# Redesigning a minibinder for a Polaribacter sigma factor sensor

The target was the sensor of an ECF-type sigma factor from Polaribacter.

Target sequence: MKTLITCLFLTITFGFSSIAQERNESREKIKALKIAYLTEQLALTTNEAEKFWPIYNAFDKEQHELRSKQRFEMRKALRKEGAYDAMDEKEAEKLINLKLATDKQLHESEKEFIQKISSIISFKKIIKLQMAEIEFGRKLLKKYNQRDKKE

Starting 67-residue minibinder: EGVFESEDELQILLVFNPGNPPQFIFDVAIEIIAILDNPEKYSPETLELARKQLRYLEKAMEKIVSQ

A model of the two together, with the target as the first chain:
């Protein structure tokens, strides 16, 4: 009885750890694909890449955190109140103000990024970066939706 | 929690997401793909909802960039 309970506990703990590690591996795989794609699209030299990536990674993290924070608050409001129809005017005003504040923060973050990176890559490469980020997202979505159809 | 409760929730979040809608779609797609890459860890209902939402995200992305 003790041995069976111990085995069950170890199985549950291992399974939970394995799930978290596998999800992180999926995200790291996609990040590696994105890095390879952007390096190619921007034609980054070794010297450019060494300076670019630390700055880009910090910027990308900050952008993701700002968007995720606003998304989390919106989802919390929609689920807690049951839906859009149950949302009162004060909650709606708070979410609109949060969106406006977040837009301002995203803008300032991007402005700082462009200021830092413009000494490393040209403004034409900065435009290419923005185009390539959208195209990577499109390719990724198509790849995974085609894969799922075959299964 | 990368899977939405309904298509209405997703559409509202797309409207209210700050900044650049393609980046919001990409952020959510990453979370859904992480679920689909680990299918043995989720219910069939969760996986089917994730697949449906990923298809919706692709349609939304194509609509935005084709404008």
């Amino acid at each position: 009885m003790k041995t069976l309970i111990t085995c069950l506990f170890l199985t549950i703990t291992f399974g939970f750890s394995s799930i978290a590690q596998e999800r992180n591996e999926s995200r790291e795989k996609i990040k590696a694909l994105k890095i390879a794609y952007l390096t190619e699209q921007l034609a980054l030299t070794t010297n450019e890449a060494e300076k670019f990536w630390p700055i880009y990674n910090a910027f990308d993290k900050e952008q993701h955190e700002l968007r995720s924070k606003q998304r989390f608050e919106m989802r919390k409001a929609l689920r807690k109140e049951g839906a859009y129809d149950a949302m009162d005017e004060k909650e709606a005003e708070k979410l609109i103000n949060l969106k406006l504040a977040t837009d301002k923060q995203l803008h300032e973050s991007e402005k700082e990024f462009i200021q830092k990176i413009s000494s490393i890559i040209s403004f034409k490469k900065i435009i290419k970066l923005q185009m390539a980020e959208i195209e990577f997202g499109r390719k990724l979505l198509k790849k995974y939706n085609q894969r799922d159809k075959k299964e | 929690e990368g899977v939405f409760e309904s298509e209405d929730e997703l559409q509202i979040l797309l409207v209210f997401n700050p900044g650049n809608p393609p980046q919001f779609i990409f952020d959510v797609a990453i979370e859904i793909i992480a679920i689909l890459d680990n299918p043995e860890k989720y219910s069939p209902e969760t996986l089917e909802l994730a697949r449906k939402q990923l298809r919706y995200l692709e349609k939304a992305m194509e609509k935005i960039v084709s404008q």

All structures and effects on binding were predicted by computer rather than measured.

1. Pro18Ile + Glu58Val + Glu62Pro. In the starting binder, the first parent sequence, Pro18 lay against target Gln70, Thr102 and Leu106, Glu58 hydrogen-bonded to target Asn145, and Glu62 paired with target Arg138. The resulting binder was predicted to grip the target far less firmly. Ile18 found no stable partner, both polar links vanished and the binder shifted position. Proline may also have distorted helix 3.

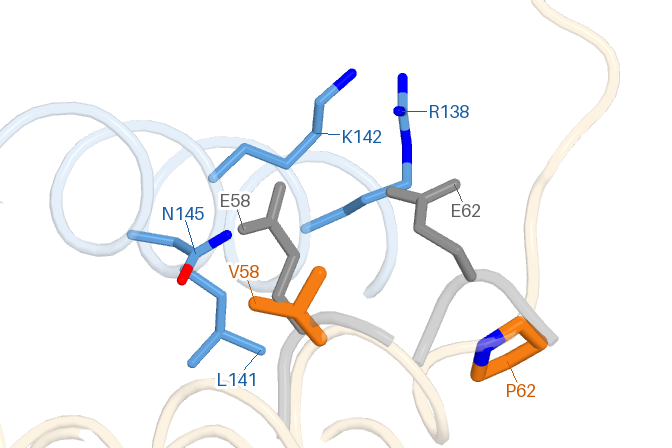
Glu58Val + Glu62Pro near target Arg138, Leu141, Lys142 and Asn145, with old side chains gray, new ones orange and target residues blue. These views use one predicted model apiece and draw its polar contacts as dashes; the text goes by what most predictions agree on, which may be fewer bonds.

2. Glu5Val + Phe24Lys + Asp37Val. Binder Glu5 and Asp37 formed salt bridges with target Arg79 and Arg147, while Phe24 rested on target Arg71. Against the parent sequence, this variant lost heavily on predicted affinity. Neither valine could keep a salt bridge, Lys24 turned to target Arg67 and Gln70, and the binder moved. Trading negative charge for positive probably suited this arginine-rich surface poorly.

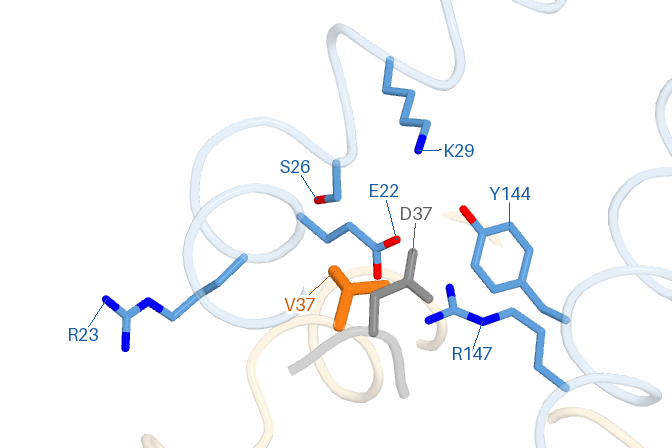
Asp37Val near target Ser26, Tyr144 and Arg147.

3. Glu31His + Ile35Trp + Arg55Tyr. Binder Glu31 bridged target Arg23 and Arg27, whereas Ile35 and Arg55 only grazed the target. The bottom line was poorer predicted binding. His31 hydrogen-bonded to target Arg71 instead, and the new aromatic rings found little to touch. The lost charge pairing was a plausible cause.

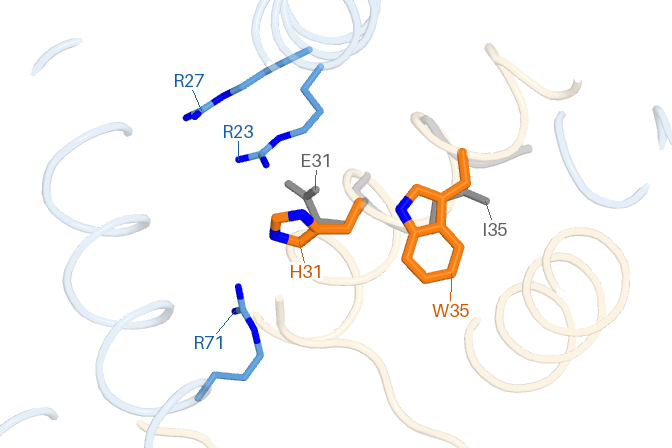
Glu31His + Ile35Trp with target Arg23, Arg27 and Arg71.

4. Pro18Tyr + Asp27Gly. Binder Pro18 sat in a loop beside target Leu106, and Asp27, in helix 2, touched target His64 and paired with Arg67 and Arg71. In this variant, the modelled interaction was weakened. Neither new residue held a steady contact. Glycine removed a well-placed carboxylate and may have loosened the helix.

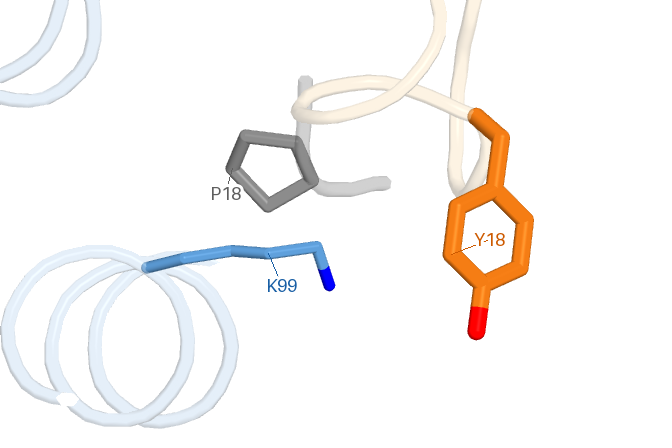
Pro18Tyr near target Lys99, with the old binder superimposed on the new pose.

5. Phe24Trp + Ile30Asn. Binder Phe24 leaned on target Arg71, and binder Ile30 on target Arg27 and Ile30. The pair presumably made the binder inferior to the parent sequence in predicted binding. Trp24 spread across target Arg67, Gln70 and Arg71, but Asn30 hardly reached the target. Losing nonpolar packing at position 30 may have outweighed the larger ring.

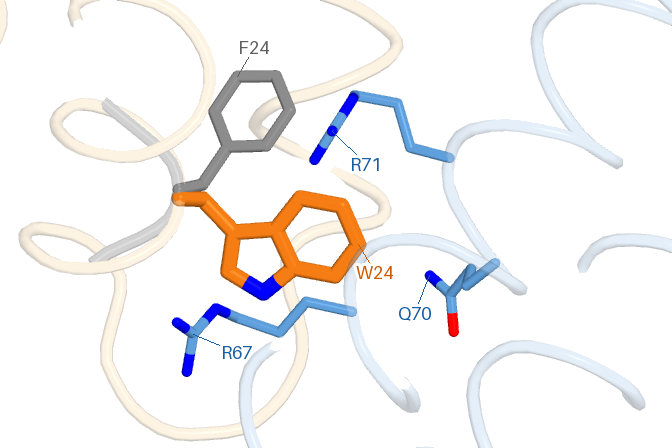
Phe24Trp beside target Arg67, Gln70 and Arg71.

6. Asp37Tyr + Arg51His + Glu58Tyr. Binder Asp37 made polar links to target Ser26, Tyr144 and Arg147, Arg51 touched target Asp148, and Glu58 hydrogen-bonded to target Asn145. In silico, affinity declined relative to the parent sequence. His51 kept its contact, while the tyrosines lay against the target without the former hydrogen bonds or salt bridge. Bulk seemed a poor substitute for polar pairing.

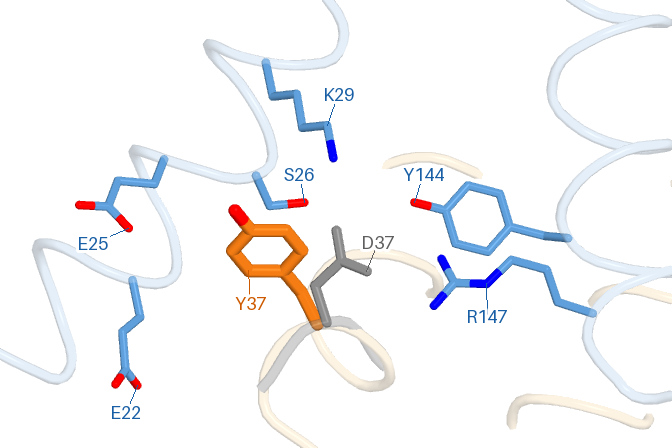
Asp37Tyr among target Ser26, Lys29, Tyr144 and Arg147.

7. Phe24Arg + Lys41Glu + Leu54Phe. Binder Phe24 covered target Arg71, Lys41 brushed target Glu22, and Leu54 nestled against target Leu141, Tyr144 and Asn145. This binder was predicted to hold the target much less firmly. Phe54 kept the same neighbours, but Glu41 sat near the like-charged Glu22, and Arg24 moved to target Arg67 and Gln70. Binder Asp27 also lost target Arg71, as with Lys24, suggesting that a positive charge here disturbed the site.

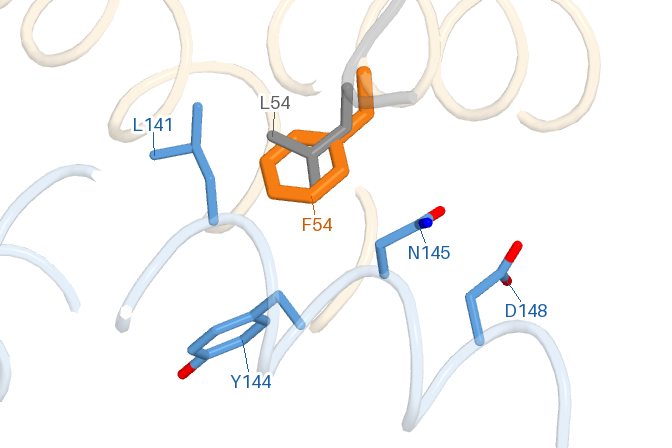
Leu54Phe against target Leu141, Tyr144 and Asn145.

8. Phe26Met + Ala34Asp. In helix 2, binder Phe26 contacted target Phe136, Gly137 and Leu140, while Ala34 skimmed target Arg23 and Ser26. The variant tied on predicted affinity, so the parent sequence stayed. Met26 settled against target Gly137, Leu140 and Leu141, and Asp34 paired with target Arg23. Binder Glu31 lost its bridge to target Arg27, so gains and losses may have cancelled.

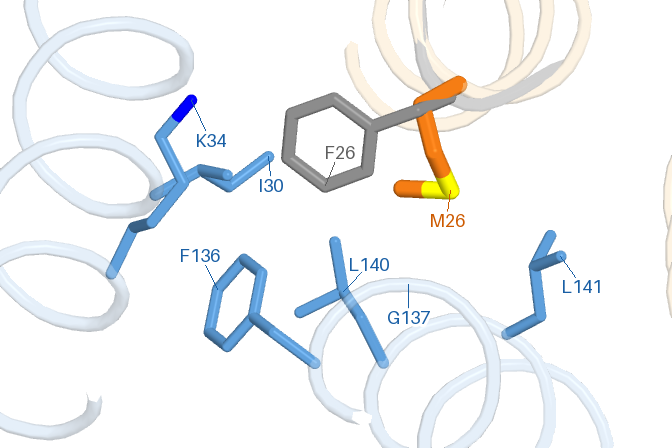
Phe26Met near target Phe136, Gly137, Leu140 and Leu141.

9. Leu13Gln + Pro18Gly + Glu31Asp. Binder Leu13 touched target Met74 and Arg75, Pro18 met target Gln70, Thr102 and Leu106, and Glu31 bridged target Arg23 and Arg27. The upshot was improved predicted binding, and this became the parent sequence. Gln13 kept Met74, Gly18 made only glancing contact, and Asp31 bridged target Arg27 and Arg71. Binder Phe16 gained target Leu95 and Lys99, though it had also done so in weaker variants. A shorter acid or a more flexible loop may have helped, but no substitution was isolated.

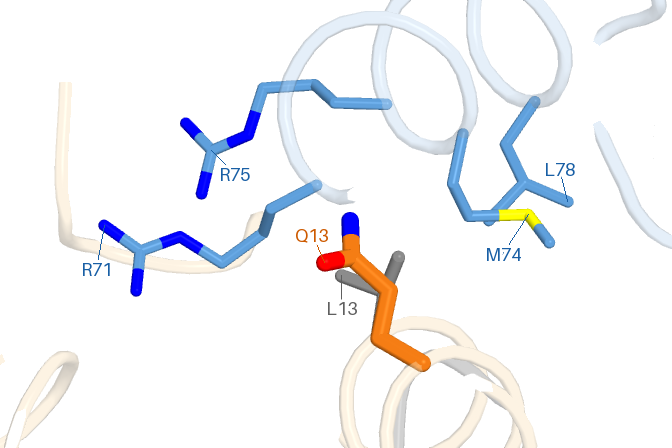
Leu13Gln beside target Arg71, Met74 and Arg75.

10. Gly2Glu + Asp37Gln + Arg51Lys. Binder Gly2 grazed target Arg75, Asp37 linked to target Ser26 and Arg147, and Arg51 lay on target Asp148. The modelled interaction was preserved, leaving the parent sequence unchanged. Glu2 made a backbone hydrogen bond to Arg75, while Gln37 and Lys51 largely withdrew. The salt bridge at position 37 therefore appeared dispensable, at least in this combination.

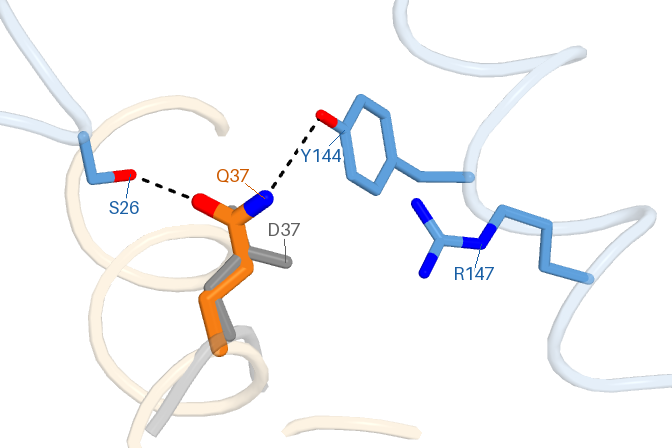
Asp37Gln near target Ser26, Tyr144 and Arg147.

11. Phe16Leu + Leu54Phe. Binder Phe16, in helix 1, spanned target Gln70, Met74, Leu95, Ile96 and Lys99, and Leu54 met target Leu141, Tyr144 and Asn145. In predicted binding, these substitutions left the binder inferior to the parent sequence. Leu16 reached only Met74 and Leu95, while Phe54 gained no new partner. The smaller side chain at position 16 probably underfilled a largely nonpolar patch.

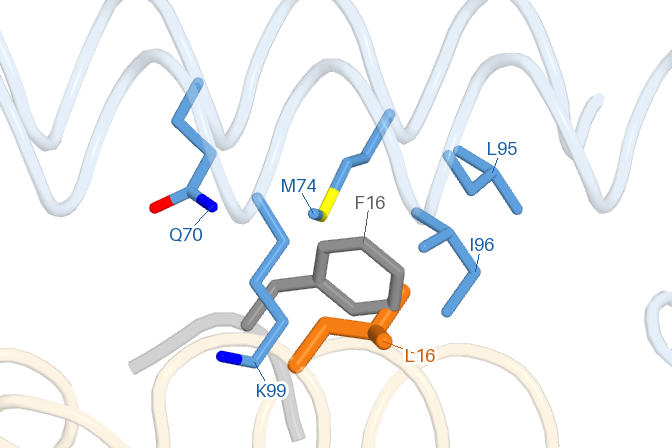
Phe16Leu with target Met74, Leu95, Ile96 and Lys99.

12. Glu9Ser + Phe16Arg + Arg55Lys. Binder Glu9 paired with target Arg75 and touched Leu78, Phe16 occupied the patch around target Met74, and Arg55 brushed target Asn145. Computed affinity fell below that of the parent sequence. Ser9 and Arg16 had no lasting contacts, Lys55 stayed marginal, and binder Ile12 came away from target Leu78 and Tyr84. Helix 1 had apparently lost both charged and hydrophobic anchoring.

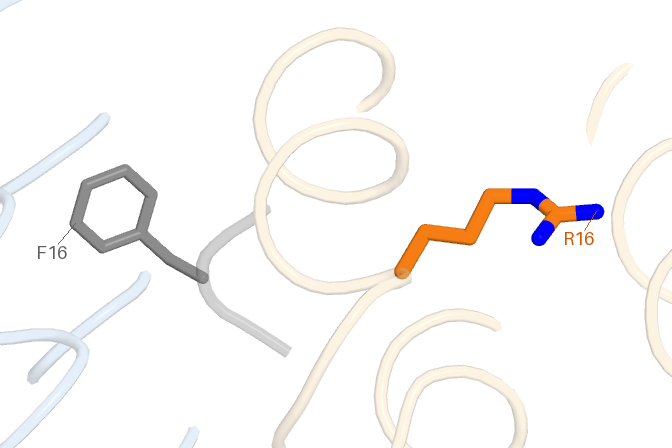
Phe16Arg, with the old binder superimposed on the new pose and no target residue close enough to draw.

13. Phe26Glu + Lys41Asp. Binder Phe26 rested on target Phe136, Gly137 and Leu140, and Lys41 skimmed target Ile19 and Glu22. The resulting binder was predicted to grip more firmly and became the parent sequence. Glu26 kept Phe136 and formed a salt bridge with target Lys34, suggesting that a seemingly hydrophobic site had a charge to offer. Asp41 sat near the like-charged Glu22, which made the new bridge the likelier explanation, although neither substitution was tested alone.

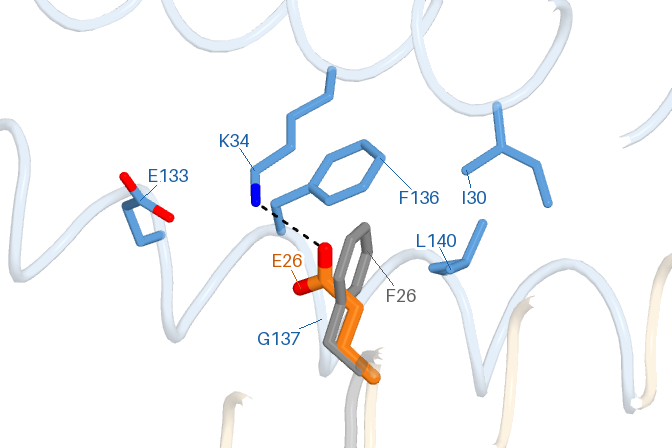
Phe26Glu with target Lys34, Phe136 and Leu140.

14. Glu5Pro + Glu9Tyr + Leu57Glu. Binder Glu5 now paired with target Arg71 and Arg75, Glu9 paired with target Arg79, and Leu57 hardly touched target Leu141. Against the parent sequence, the variant lost badly on predicted affinity. Pro5 disengaged, Tyr9 lay along target Met74, Arg75 and Leu78 with a hydrogen bond to Arg75, and Glu57 met Leu141. Removing both acids from the arginine cluster was probably costly, as was perhaps placing a charge against leucine.

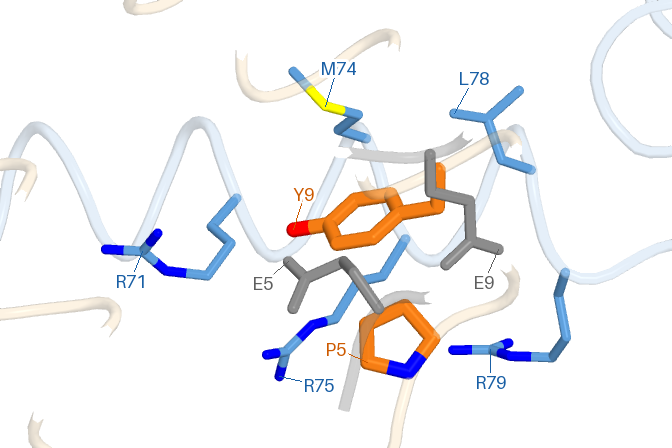
Glu9Tyr + Glu5Pro near target Arg71, Arg75, Leu78 and Arg79.

15. Gln13Lys + Ile33Leu + Glu58Ile. Binder Gln13 hydrogen-bonded to the backbone of target Arg71, Ile33 fitted against target Ile30, Leu140 and Tyr144, and Glu58 hydrogen-bonded to target Asn145. The net result was much poorer predicted binding. Both hydrogen bonds disappeared, Leu33 missed target Ile30, and binder Asp31 lost its salt bridges. Lysine near arginines, altered branching at position 33 and the missing acid could each have contributed.

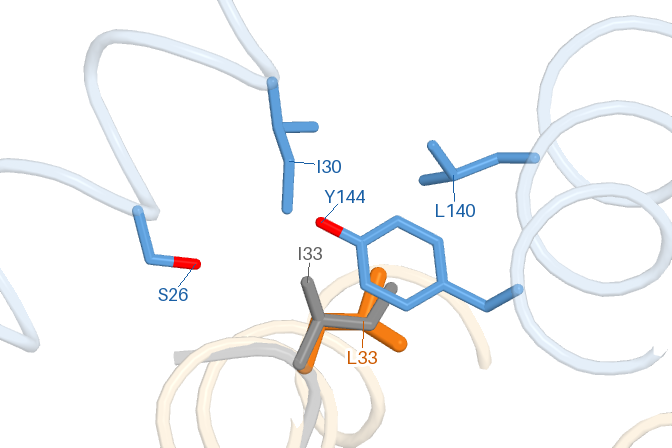
Ile33Leu near target Ile30, Leu140 and Tyr144.

16. Gly2Pro + Glu5Lys + Gln23Arg. Binder Gly2 hydrogen-bonded through its backbone to target Arg79, Glu5 bridged target Arg71 and Arg75, and Gln23 leaned on target Arg67. The modelled interaction held level, and the parent sequence was retained. Pro2 kept the backbone bond, while Lys5 gave up its bridges and rested on Arg79. Binder Arg23 paired with target Asp60 and Glu133, perhaps compensating despite the nearby target Lys34 and Arg67.

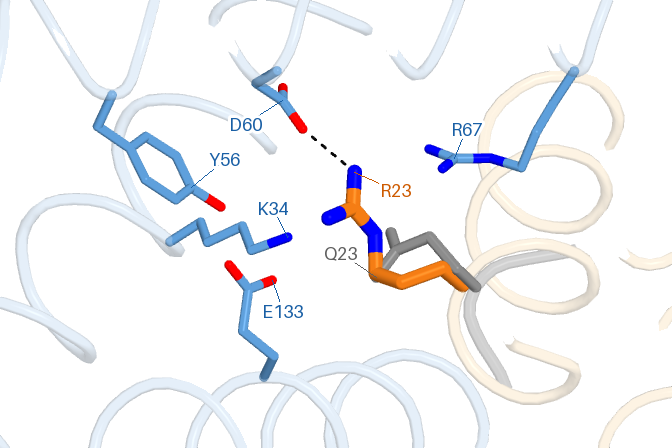
Gln23Arg among target Lys34, Asp60, Arg67 and Glu133.

17. Glu5Lys + Ile30Phe + Ile33Gln. Binder Glu5 paired with target Arg71 and Arg75, both isoleucines touched target Ile30, and Ile33 also met target Leu140 and Tyr144. This combination made the binder far inferior in predicted binding. Lys5 made little contact, Phe30 lay on target Arg27 and Ile30, and Gln33 retained only Tyr144. Since Glu5Lys had been tolerated in variant 16, suspicion fell mainly on disruption of the hydrophobic centre.

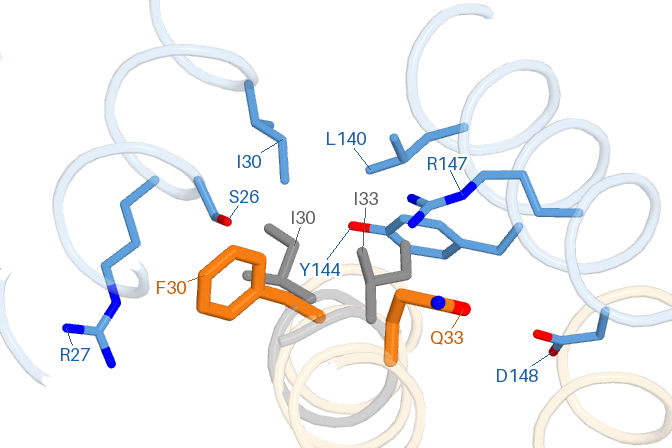
Ile30Phe + Ile33Gln near target Arg27, Ile30, Leu140 and Tyr144.

18. Pro21Ala + Ala34Asp + Met61Tyr. Binder Pro21 had no stable partner, Ala34 grazed target Arg23, Ser26 and Arg27, and Met61, in helix 3, lay on target Gly137, Arg138 and Leu141. In silico, affinity improved, making this the parent sequence. Ala21 stayed clear and Asp34 paired with Arg23. Tyr61 kept methionine's neighbours and also reached target Ile134, hydrogen-bonding to its backbone. Asp34 had appeared in a tie earlier, so tyrosine's reach was an appealing but unproven explanation.

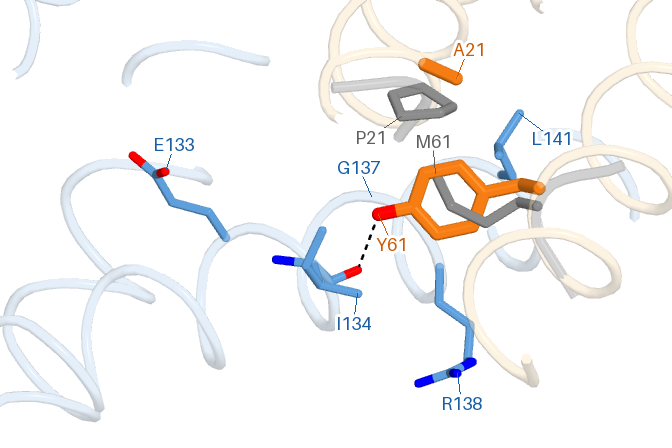
Met61Tyr + Pro21Ala near target Ile134, Gly137, Arg138 and Leu141.

19. Gln13Met + Gln23Tyr. Binder Gln13 touched target Met74 and hydrogen-bonded to the Arg71 backbone, while Gln23 rested on target Arg67. This binder was predicted to grip about as firmly, and the parent sequence stood. Met13 exchanged the hydrogen bond for contact with target Arg75, and Tyr23 added target Glu133. Broader packing may have balanced the lost bond.

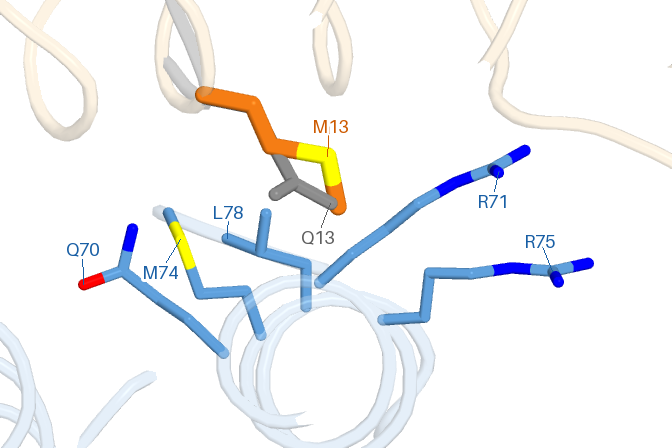
Gln13Met beside target Arg71, Met74 and Arg75.

The best design was variant 18, with a confidently modelled interface and far better predicted binding than the start. It carried Leu13Gln + Pro18Gly + Pro21Ala + Phe26Glu + Glu31Asp + Ala34Asp + Lys41Asp + Met61Tyr.

Its sequence: EGVFESEDELQIQLVFNGGNAPQFIEDVAIDIIDILDNPEDYSPETLELARKQLRYLEKAYEKIVSQ

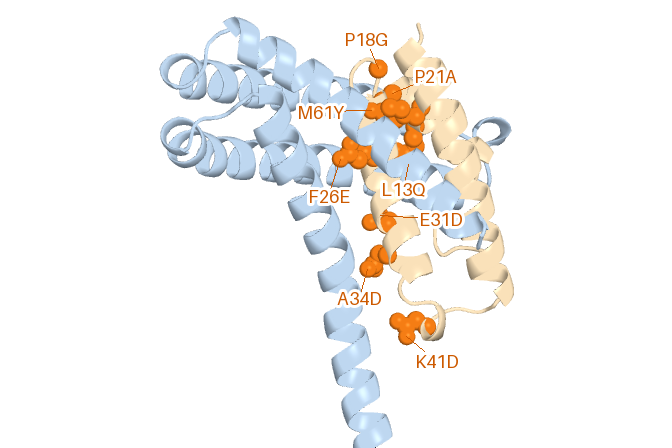
The final complex, with the target pale blue, the binder pale orange and side chains that differ from the start as orange spheres.

Because substitutions came in groups, the lessons for single positions remained inferences. Above all, the predictions favored acids facing the target's basic residues. On binder helix 2, that meant Glu26 at target Lys34, Asp27 at Arg67, Asp31 at Arg27 and Arg71, and Asp34 at Arg23. Elsewhere, binder Glu9 met target Arg79, Glu58 met Asn145, and Glu62 met Arg138.

Between these polar links, the predictions favored well-fitted nonpolar and aromatic side chains: binder Phe16 on target Met74 and Leu95, Phe24 on Arg71, Ile30 and Ile33 on the patch around target Ile30, Leu54 on Tyr144, and Tyr61 between Ile134 and Leu141. Binder position 23 accepted varied side chains, and position 13 took glutamine or methionine.

The changes to avoid, going by predicted binding, were positive charges at binder positions 13, 16 and 24, a smaller residue at 16, replacement of either central isoleucine, bulkier residues at 18 and 54, proline at 62, and removal of the acids at 9, 27, 31 or 58.